A surface that sets aromatic rings and exposed backbone beside a scatter of carboxylates poses a mixed problem, since a partner must cover the rings while satisfying the polar groups it shields from water. Such a site on the Anopheles protein AGAP000670-PA was the target for a nanobody. No binding was measured, and every structure and outcome described here came from a predictive model.

Target sequence: MLRPLALLPSCILRRTTVSVSTRRNTMATDGSGTAPATTPTATDNEYSVAFVTTPDSAVATKLARQLVERKLVACVNIIPGLTSIYSWEDKINEDPEVLMMLKTRTDRVEEVIRFVRESHPYSVAEVIAMPIAAGNPPYLDWIGKTVPKRDG

Starting nanobody: QVQLQESGGGSVQPGGSLTLSCAASGYTSKIDFMGWFRQAPGKENEGVAAINLGNGVTTYADSVKGRFTISRDNAKDTVYLRMNSLKPEDTAIYYCASSTGPRWSRDKIDYWGQGTQVTVSS

Structure prediction before any mutation:
């Protein structure tokens, strides 16, 4: 027997009924007329996207699992088919790579960078980040529920 | 101006073990990677294992995963390849290699050792 485990790519918030079943608790932003869509300050630089390149999908998958399991990121998209063109010692290189796109809390980015640097097979690993200026509020909320704030 | 000297090669029966060593000398302060390639008769040179000397991360060819282990000494001038459960297809000349670069790949190797023979036969 199969269970229709609908489990989808986990980077997506899947709740259909929740908003309906307890809908009263919410939100209501209600209305205040300050529609959320007009102010992306929900981010207030609280959440960031980061990019990491890897030599192949196996490295990307291993790093992604470790990052998610440690709750350092909410989600990693792994995008194959990257070609990286760069100069090294006065020669142009073209290397096949894989791109990782990570979503997390901004205050965990430093730990993500350190983890990747310590775990990456490259000697100079690409790990760069930028804040998310705006996004779908339920998705951003999901990042925040999934990734704890850094302990102080 | 880096020299690499391998040692530890030899003959063993299938299922046996050997450990190869590679000592680096000369201007070693900027070496980012050390590792091993091998060339079997009639085959192309292929990567076997490498270690990032900065963070200790290791990589392996699929054909040797679980059987071979690369490691380094505390001074980071010597790497070892411990080879367990050896098979006849592991017979090859094993070359130590080093690289100064962001990535380990054959086209980015700066220095090669002279090679040491490993033979696995009954």
């Amino acid at each position: 027997m199969l269970r229709p485990l609908a489990l989808l790519p986990s980077c997506i918030l899947r709740r259909t009924t929740v908003s309906v079943s307890t809908r009263r608790n919410t939100m209501a932003t209600d209305g205040s007329g300050t529609a959320p869509a007009t102010t992306p300050t929900a981010t207030d630089n609280e959440y960031s996207v980061a990019f990491v390149t890897t030599p192949d999908s196996a490295v990307a998958t291993k790093l992604a699992r470790q990052l998610v399991e440690r709750k350092l990121v909410a989600c990693v998209n792994i995008i194959p088919g990257l070609t990286s063109i760069y100069s090294w010692e006065d020669k142009i290189n073209e290397d096949p790579e894989v791109l990782m796109m990570l979503k997390t809390r901004t205050d965990r980015v430093e730990e993500v960078i350190r983890f990747v640097r310590e775990s990456h097979p490259y000697s100079v690993a690409e790990v760069i980040a930028m804040p998310i200026a705006a996004g779908n509020p339920p998705y951003l909320d999901w990042i925040g529920k999934t990734v704890p704030k850094r302990d102080g | 101006q880096v020299q690499l000297q391998e040692s530890g090669g030899g003959s063993v029966q299938p299922g046996g073990s050997l450990t190869l060593s590679c000592a680096a000398s000369g201007y070693t302060s900027k070496i980012d990677f050390m590792g091993w390639f091998r060339q079997a008769p009639g085959k192309e040179n292929e990567g076997v294992a490498a270690i990032n000397l900065g963070n200790g991360v290791t990589t392996y060819a699929d054909s040797v995963k679980g059987r071979f282990t690369i490691s380094r000494d505390n001074a980071k001038d010597t790497v070892y390849l411990r080879m367990n459960s050896l098979k006849p297809e592991d017979t090859a000349i094993y070359y130590c290699a080093s690289s100064t670069g962001p990535r380990w790949s054959r086209d980015k190797i700066d220095y090669w050792g002279q090679g040491t023979q490993v033979t696995v036969s009954s």

Residues are numbered sequentially along each chain, not by an antibody scheme. A script chose the mutations, all in the nanobody, and applied them to the best design so far, called the baseline.

The first design combined Phe33→Pro in CDR1 with Thr59→Trp. Phe33 had rested against target Pro121, Tyr122 and Ser123, while Thr59 only grazed Pro121. In this model, the pair appeared to leave the nanobody far worse at binding, and it could not be placed reliably. Loss of the aromatic surface was a plausible cause, although the bulky tryptophan might also have interfered.

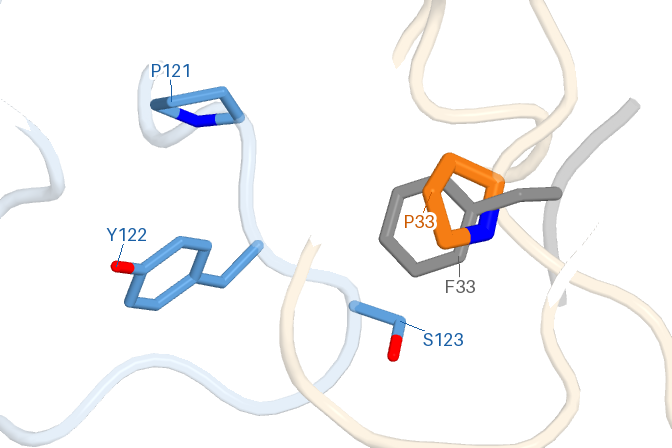
Phe33→Pro beside target Pro121, Tyr122 and Ser123, with the old side chain gray, the new one orange and target residues blue. Only one of the repeated predictions is pictured each time, with dashes for its possible hydrogen bonds; the discussion ignores those that don't recur across predictions.

Gly101→Thr and Arg103→Leu came together in CDR3. The glycine backbone had hydrogen-bonded to target Ser123, and the arginine had lain against Tyr122 and formed salt bridges with Asp95 and Glu97. The mutations produced much weaker predicted binding, with no dependable pose. Leucine could not pair with carboxylates, and threonine may have restricted the loop.

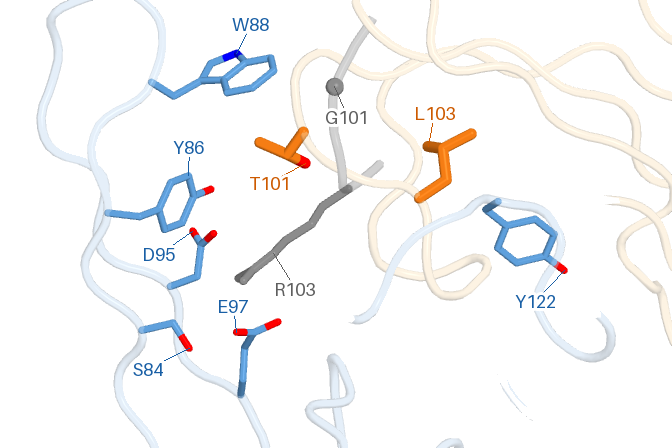
Gly101→Thr and Arg103→Leu near target Trp88, Asp95, Glu97 and Tyr122.

Gly101→Phe with Arg103→Trp put rings at the same positions, which had held target Ser123 and the acidic pair. Modelled engagement waned sharply, and the arrangement of the complex became uncertain. Added aromatic surface apparently did not make up for the lost charge, the lost flexibility, or both.

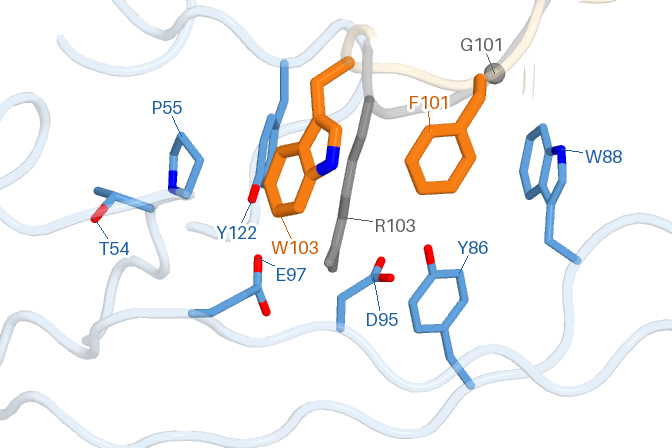
Gly101→Phe and Arg103→Trp, laid onto the baseline pose, near target Tyr86, Trp88, Asp95 and Glu97.

Thr100→Val exchanged a hydroxyl for a methyl at a CDR3 position that had only brushed target Trp88 and Glu89. Predicted binding was worse than that of the baseline. Valine kept the same marginal contacts, which therefore did not explain the decline.

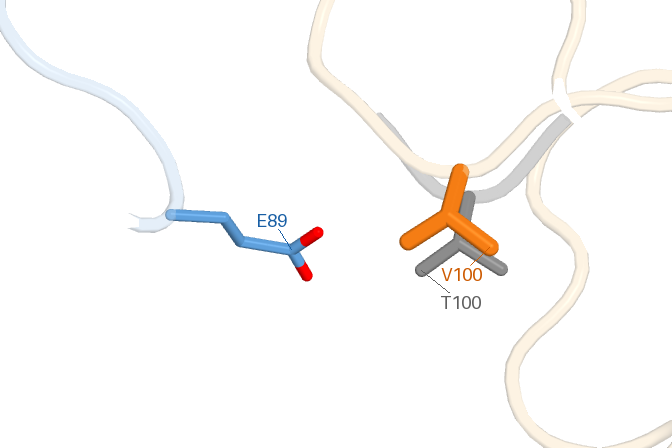
Thr100→Val beside target Glu89.

Asn55→Thr altered a CDR2 residue that had hydrogen-bonded to the backbone of target Arg117 and His120 and leaned on Glu118. The variant was predicted to engage the target far less tightly than the baseline, and no trustworthy pose emerged. The shorter, branched threonine probably could not reproduce the amide's bonds at the end of the target helix.

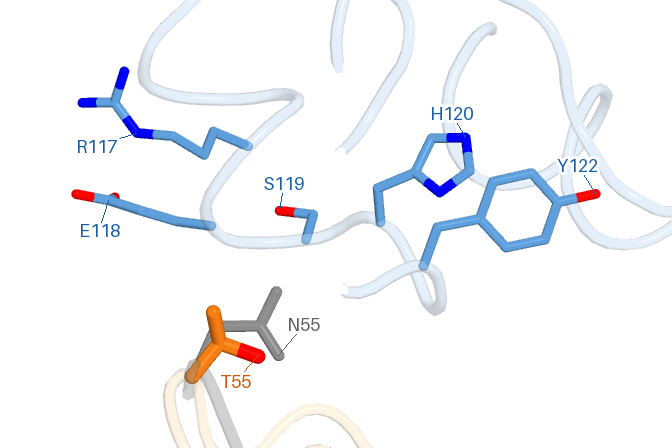
Asn55→Thr beside target Arg117, Glu118 and His120.

Pro102→Gln replaced a CDR3 residue that had touched target Trp88 and paired backbone to backbone with Ser123. The computed effect was reduced engagement. Yet glutamine kept those contacts and added hydrogen bonds to Ser123 and the Val124 backbone, while nanobody Thr100 gained one to Glu89. The contacts did not account for the result; perhaps the new bonds failed to repay the loss of proline's rigidity.

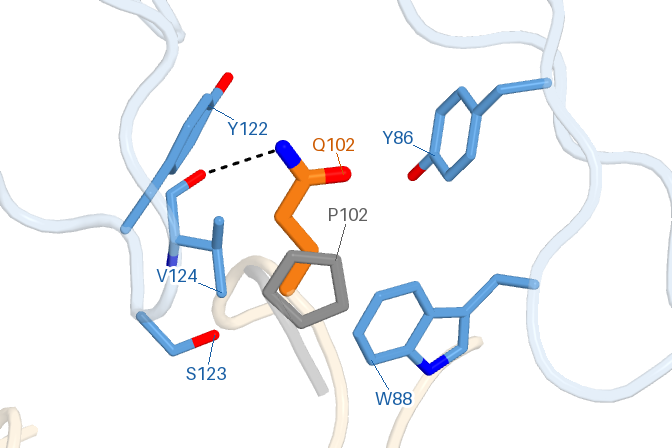
Pro102→Gln among target Trp88, Ser123 and Val124.

Asn52→Met removed a CDR2 amide that had hydrogen-bonded to the backbone of target Tyr122. In the model, this left the nanobody much worse at binding and without a settled position. Methionine has no side-chain donor, so a backbone group may have been left covered but unsatisfied.

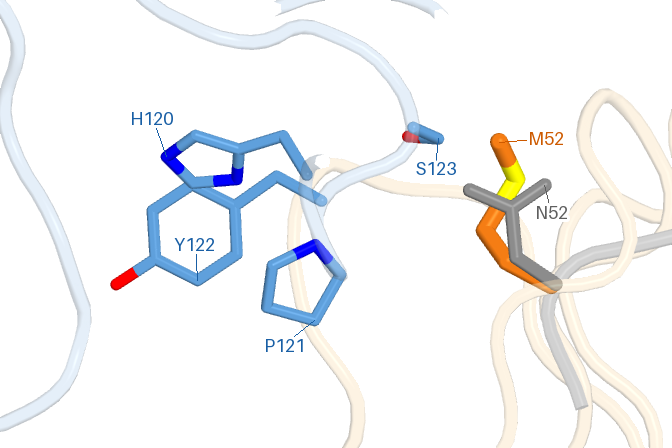
Asn52→Met beside target Pro121, Tyr122 and Ser123.

Asp32→Glu in CDR1 was paired with Lys108→Ser in CDR3. Asp32 had touched target Ser123, and Lys108 had formed a salt bridge with Asp95. The result was far weaker predicted binding and an unreliable pose. Removing a cation from beside an acidic patch offered one explanation, but the longer glutamate could not be excluded.

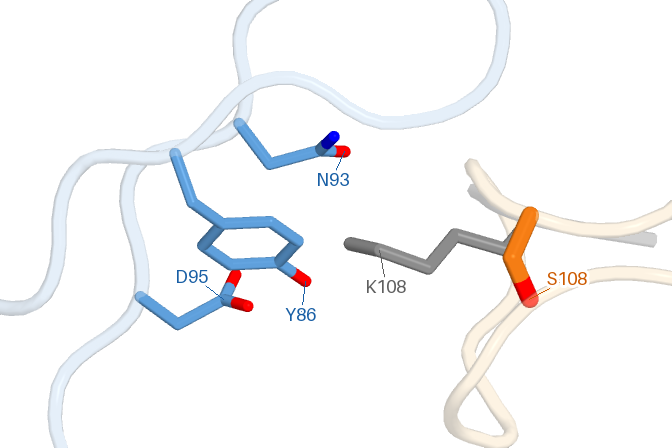
Lys108→Ser near target Tyr86, Asn93 and Asp95.

Asn52→His and Pro102→Val changed the residues that had bonded to the backbones of target Tyr122 and Ser123, respectively. Predicted engagement fell steeply, and the model found no convincing placement. Histidine can donate a hydrogen bond, but its ring may have had the wrong geometry, and valine may have reshaped CDR3.

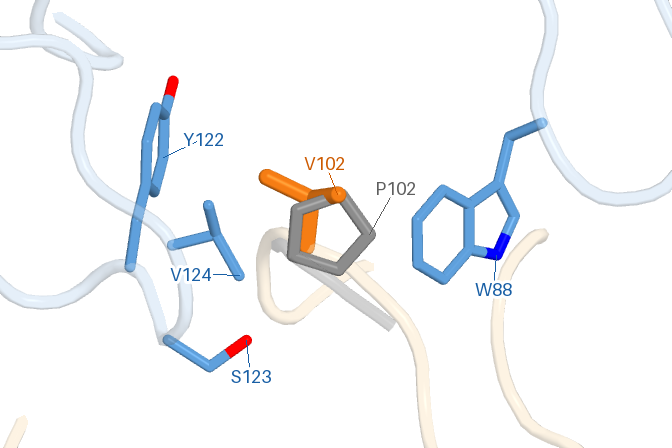
Pro102→Val, laid onto the baseline pose, near target Trp88, Ser123 and Val124.

Asn52→Trp with Arg103→Asn replaced both the partner of the target's Tyr122 backbone and the cation facing Asp95 and Glu97. Modelled binding was far worse than that of the baseline, and the pose was doubtful. Either crowding by the indole or loss of the salt bridges could have been responsible.

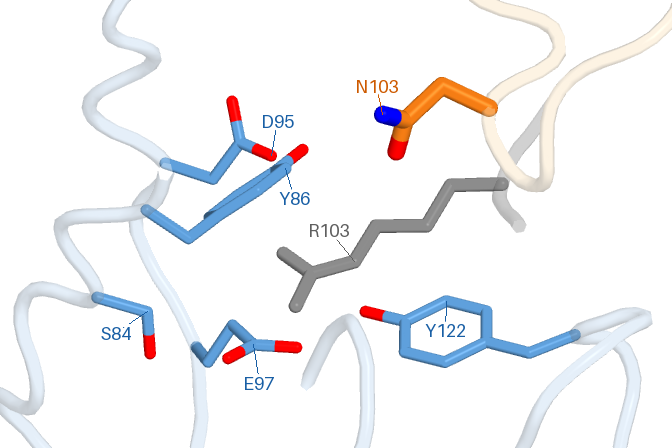
Arg103→Asn, laid onto the baseline pose, near target Asp95, Glu97 and Tyr122.

Ser29→Asp and Asp32→Lys rearranged the charges of CDR1. Ser29 had made no lasting target contact, whereas Asp32 had lain against target Ser123. The variant was predicted to engage the target more tightly and became the baseline. Asp29 stayed out of contact, Lys32 still touched Ser123, and nanobody Thr100 gained a hydrogen bond to target Glu89. A cation at position 32 may have suited the acidic surface, but neither mutation was tested alone and the contacts explained little.

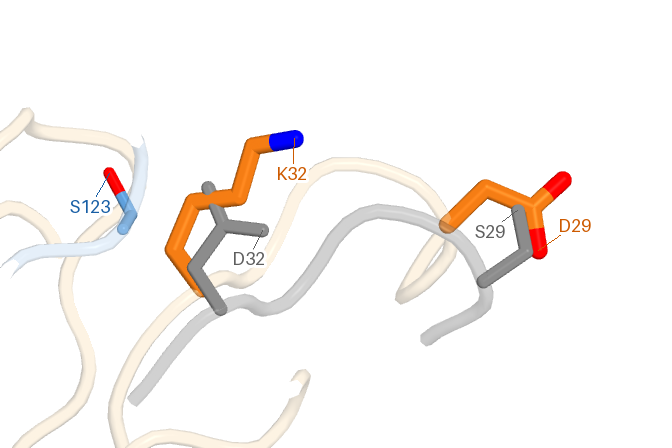
Ser29→Asp and Asp32→Lys, with target Ser123.

Pro102→Arg followed. In the new baseline, proline had lain against target Tyr86 and Trp88 and bonded through its backbone to Ser123. The computed effect was improved engagement, and the mutation was carried forward. Arginine kept those contacts, added packing against Tyr122, hydrogen-bonded to Thr53 and the Val124 backbone, and formed a salt bridge with Glu97. Its long stem seemed to suit the aromatic walls while delivering a charge that glutamine had lacked.

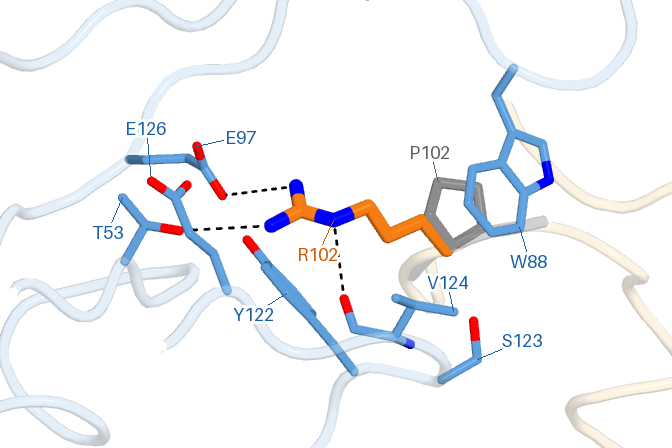
Pro102→Arg among target Thr53, Trp88, Glu97, Tyr122 and Val124.

Thr100→Asn changed a residue that by then hydrogen-bonded to target Glu89 and, through its backbone, to Trp88. In this model, the nanobody appeared no better or worse at binding, and the baseline stood. Asparagine kept the backbone bond but lost the one to Glu89, suggesting that the latter mattered little here.

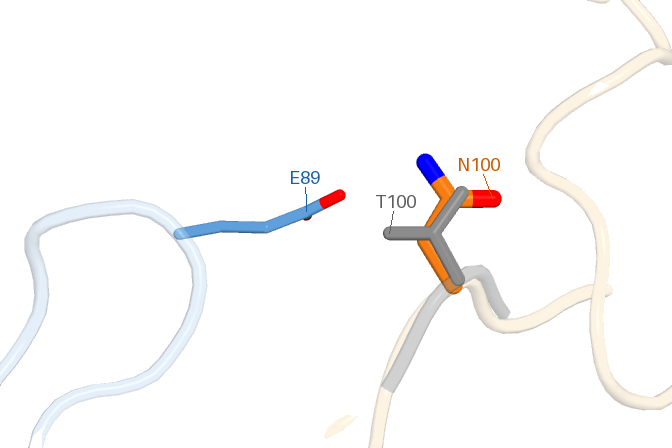
Thr100→Asn beside target Glu89.

Thr100→Ser accompanied Gly101→Ile, at positions that had bonded to target Trp88, Glu89 and Ser123. Together they produced much weaker predicted binding. Those bonds survived and isoleucine gained contact with Trp88, but nanobody Arg103 lost a hydrogen bond to target Tyr122. Bulk at position 101 may have shifted the loop, although serine's share was unresolved.

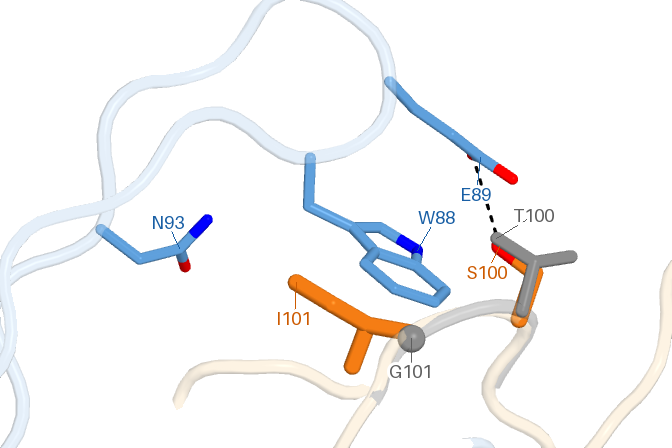
Thr100→Ser and Gly101→Ile near target Trp88, Glu89 and Asn93.

Phe33→Tyr and Gly101→Val altered the ring that covered target Pro121 to Ser123 and the glycine that bonded to Ser123. Modelled engagement waned markedly. Tyrosine hydrogen-bonded to the backbone of that stretch, while valine touched Trp88 but lost the Ser123 bond. Nanobody Arg102 also lost its bonds to target Thr53 and Val124, so either addition may have displaced CDR3.

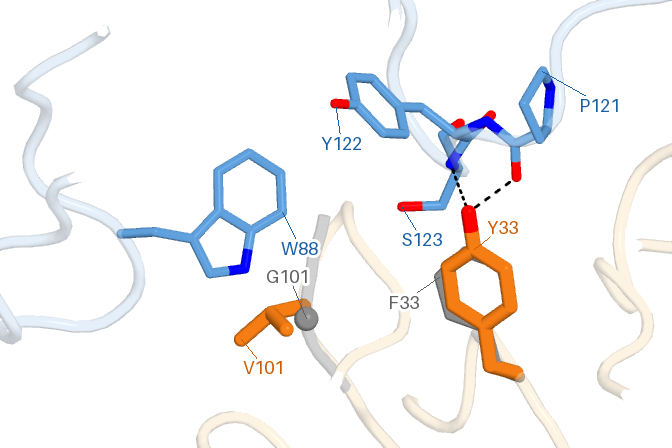
Phe33→Tyr and Gly101→Val near target Trp88, Pro121, Tyr122 and Ser123.

Thr100→Val returned alongside Asp110→Thr. Thr100 had bonded to target Trp88 and Glu89, and Asp110 had sat close to the like charge of Glu89. Predicted binding was on par with that of the baseline, which was retained. Valine kept only the Trp88 backbone bond, and Thr110 made no persistent contact. Nanobody Lys30 gained a salt bridge with target Glu89, while nanobody Asp107 approached target Asp95, so gains and losses may have cancelled.

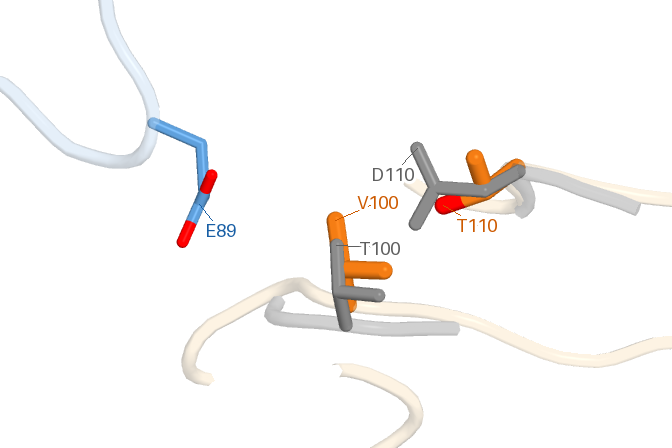
Thr100→Val and Asp110→Thr beside target Glu89.

Arg102→Phe replaced the side chain that had reached past the target's aromatic rings to Thr53, Glu97 and the Val124 backbone. The variant was predicted to engage far less tightly than the baseline. Phenylalanine nestled against Tyr86, Trp88, Tyr122 and Val124 and kept the Ser123 bonds, but arginine's polar side-chain contacts vanished. Nanobody Thr100 also lost its bond to target Trp88, and Arg103 its hold on Pro55 and Pro96. Filling this pocket was apparently no substitute for satisfying its polar groups.

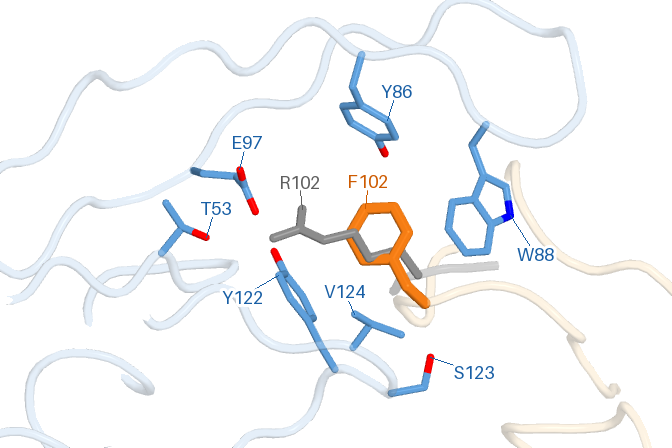
Arg102→Phe among target Thr53, Tyr86, Trp88, Glu97 and Tyr122.

Gly101→Ala was combined with Arg103→Asp. Glycine had bonded to target Ser123, while arginine had touched Pro55, paired with Asp95, and hydrogen-bonded to Tyr122 and the Pro96 backbone. The computed effect was reduced engagement. Alanine kept the Ser123 bond, and aspartate bonded to Tyr86 but faced the like charge of Asp95. Nanobody Arg102 picked up a salt bridge to Asp95 while losing its bonds to Thr53 and Val124, and Lys108 traded target Asn93 for Tyr86. This rearrangement may have partly cushioned the charge reversal, although alanine's role was not isolated.

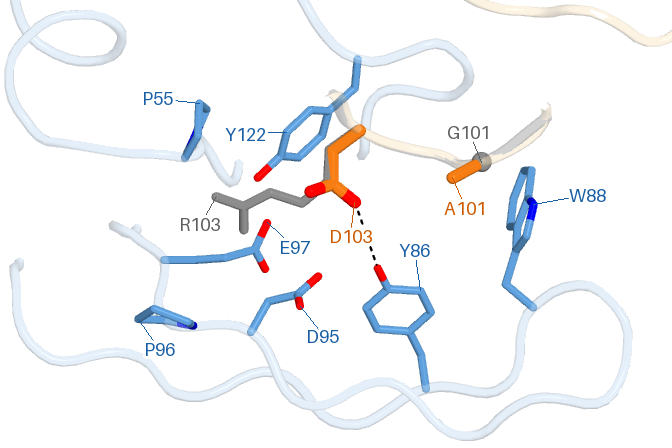
Gly101→Ala and Arg103→Asp near target Tyr86, Asp95, Pro96 and Tyr122.

The best design overall carried Ser29→Asp, Asp32→Lys and Pro102→Arg. It was predicted to bind far better than the starting nanobody, with a confidently modelled interface.

Its sequence: QVQLQESGGGSVQPGGSLTLSCAASGYTDKIKFMGWFRQAPGKENEGVAAINLGNGVTTYADSVKGRFTISRDNAKDTVYLRMNSLKPEDTAIYYCASSTGRRWSRDKIDYWGQGTQVTVSS

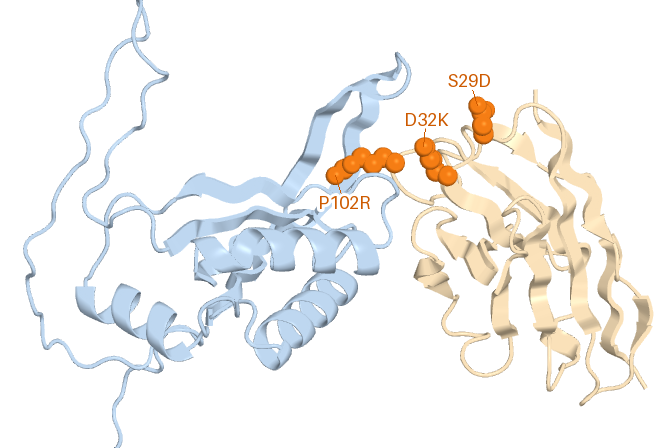
The final complex, with the target pale blue, the nanobody pale orange and the side chains that differ from the start as orange spheres.

The predictions favored a binder that answered the target's exposed backbone, from Arg117 to Val124, with well-placed polar groups. Asparagine at nanobody positions 52 and 55 supplied them, with Phe33 and Val57 providing nonpolar cover around target Pro121 and the CDR3 backbone pairing with Ser123. For the aromatic pocket and its acidic rim, the model preferred long cations: arginine at 102, reaching target Glu97, and Arg103 and Lys108 facing Asp95. Support was firmest for positions 52, 55 and 102, which were mutated singly. Lysine at 32 was favored only as tested, together with Asp29, and position 100 tolerated some change once Arg102 was present.

The predictions argued against replacing the CDR2 amides, putting a neutral side chain in place of Arg102, or removing positive charge near the target's carboxylates. Every design that enlarged Gly101 also fared worse, though always in company with another mutation. Extra hydrogen bonds or aromatic contacts did not in themselves raise predicted affinity; the clearest gain from a single mutation came from a side chain that matched both the shape and the charge of its surroundings.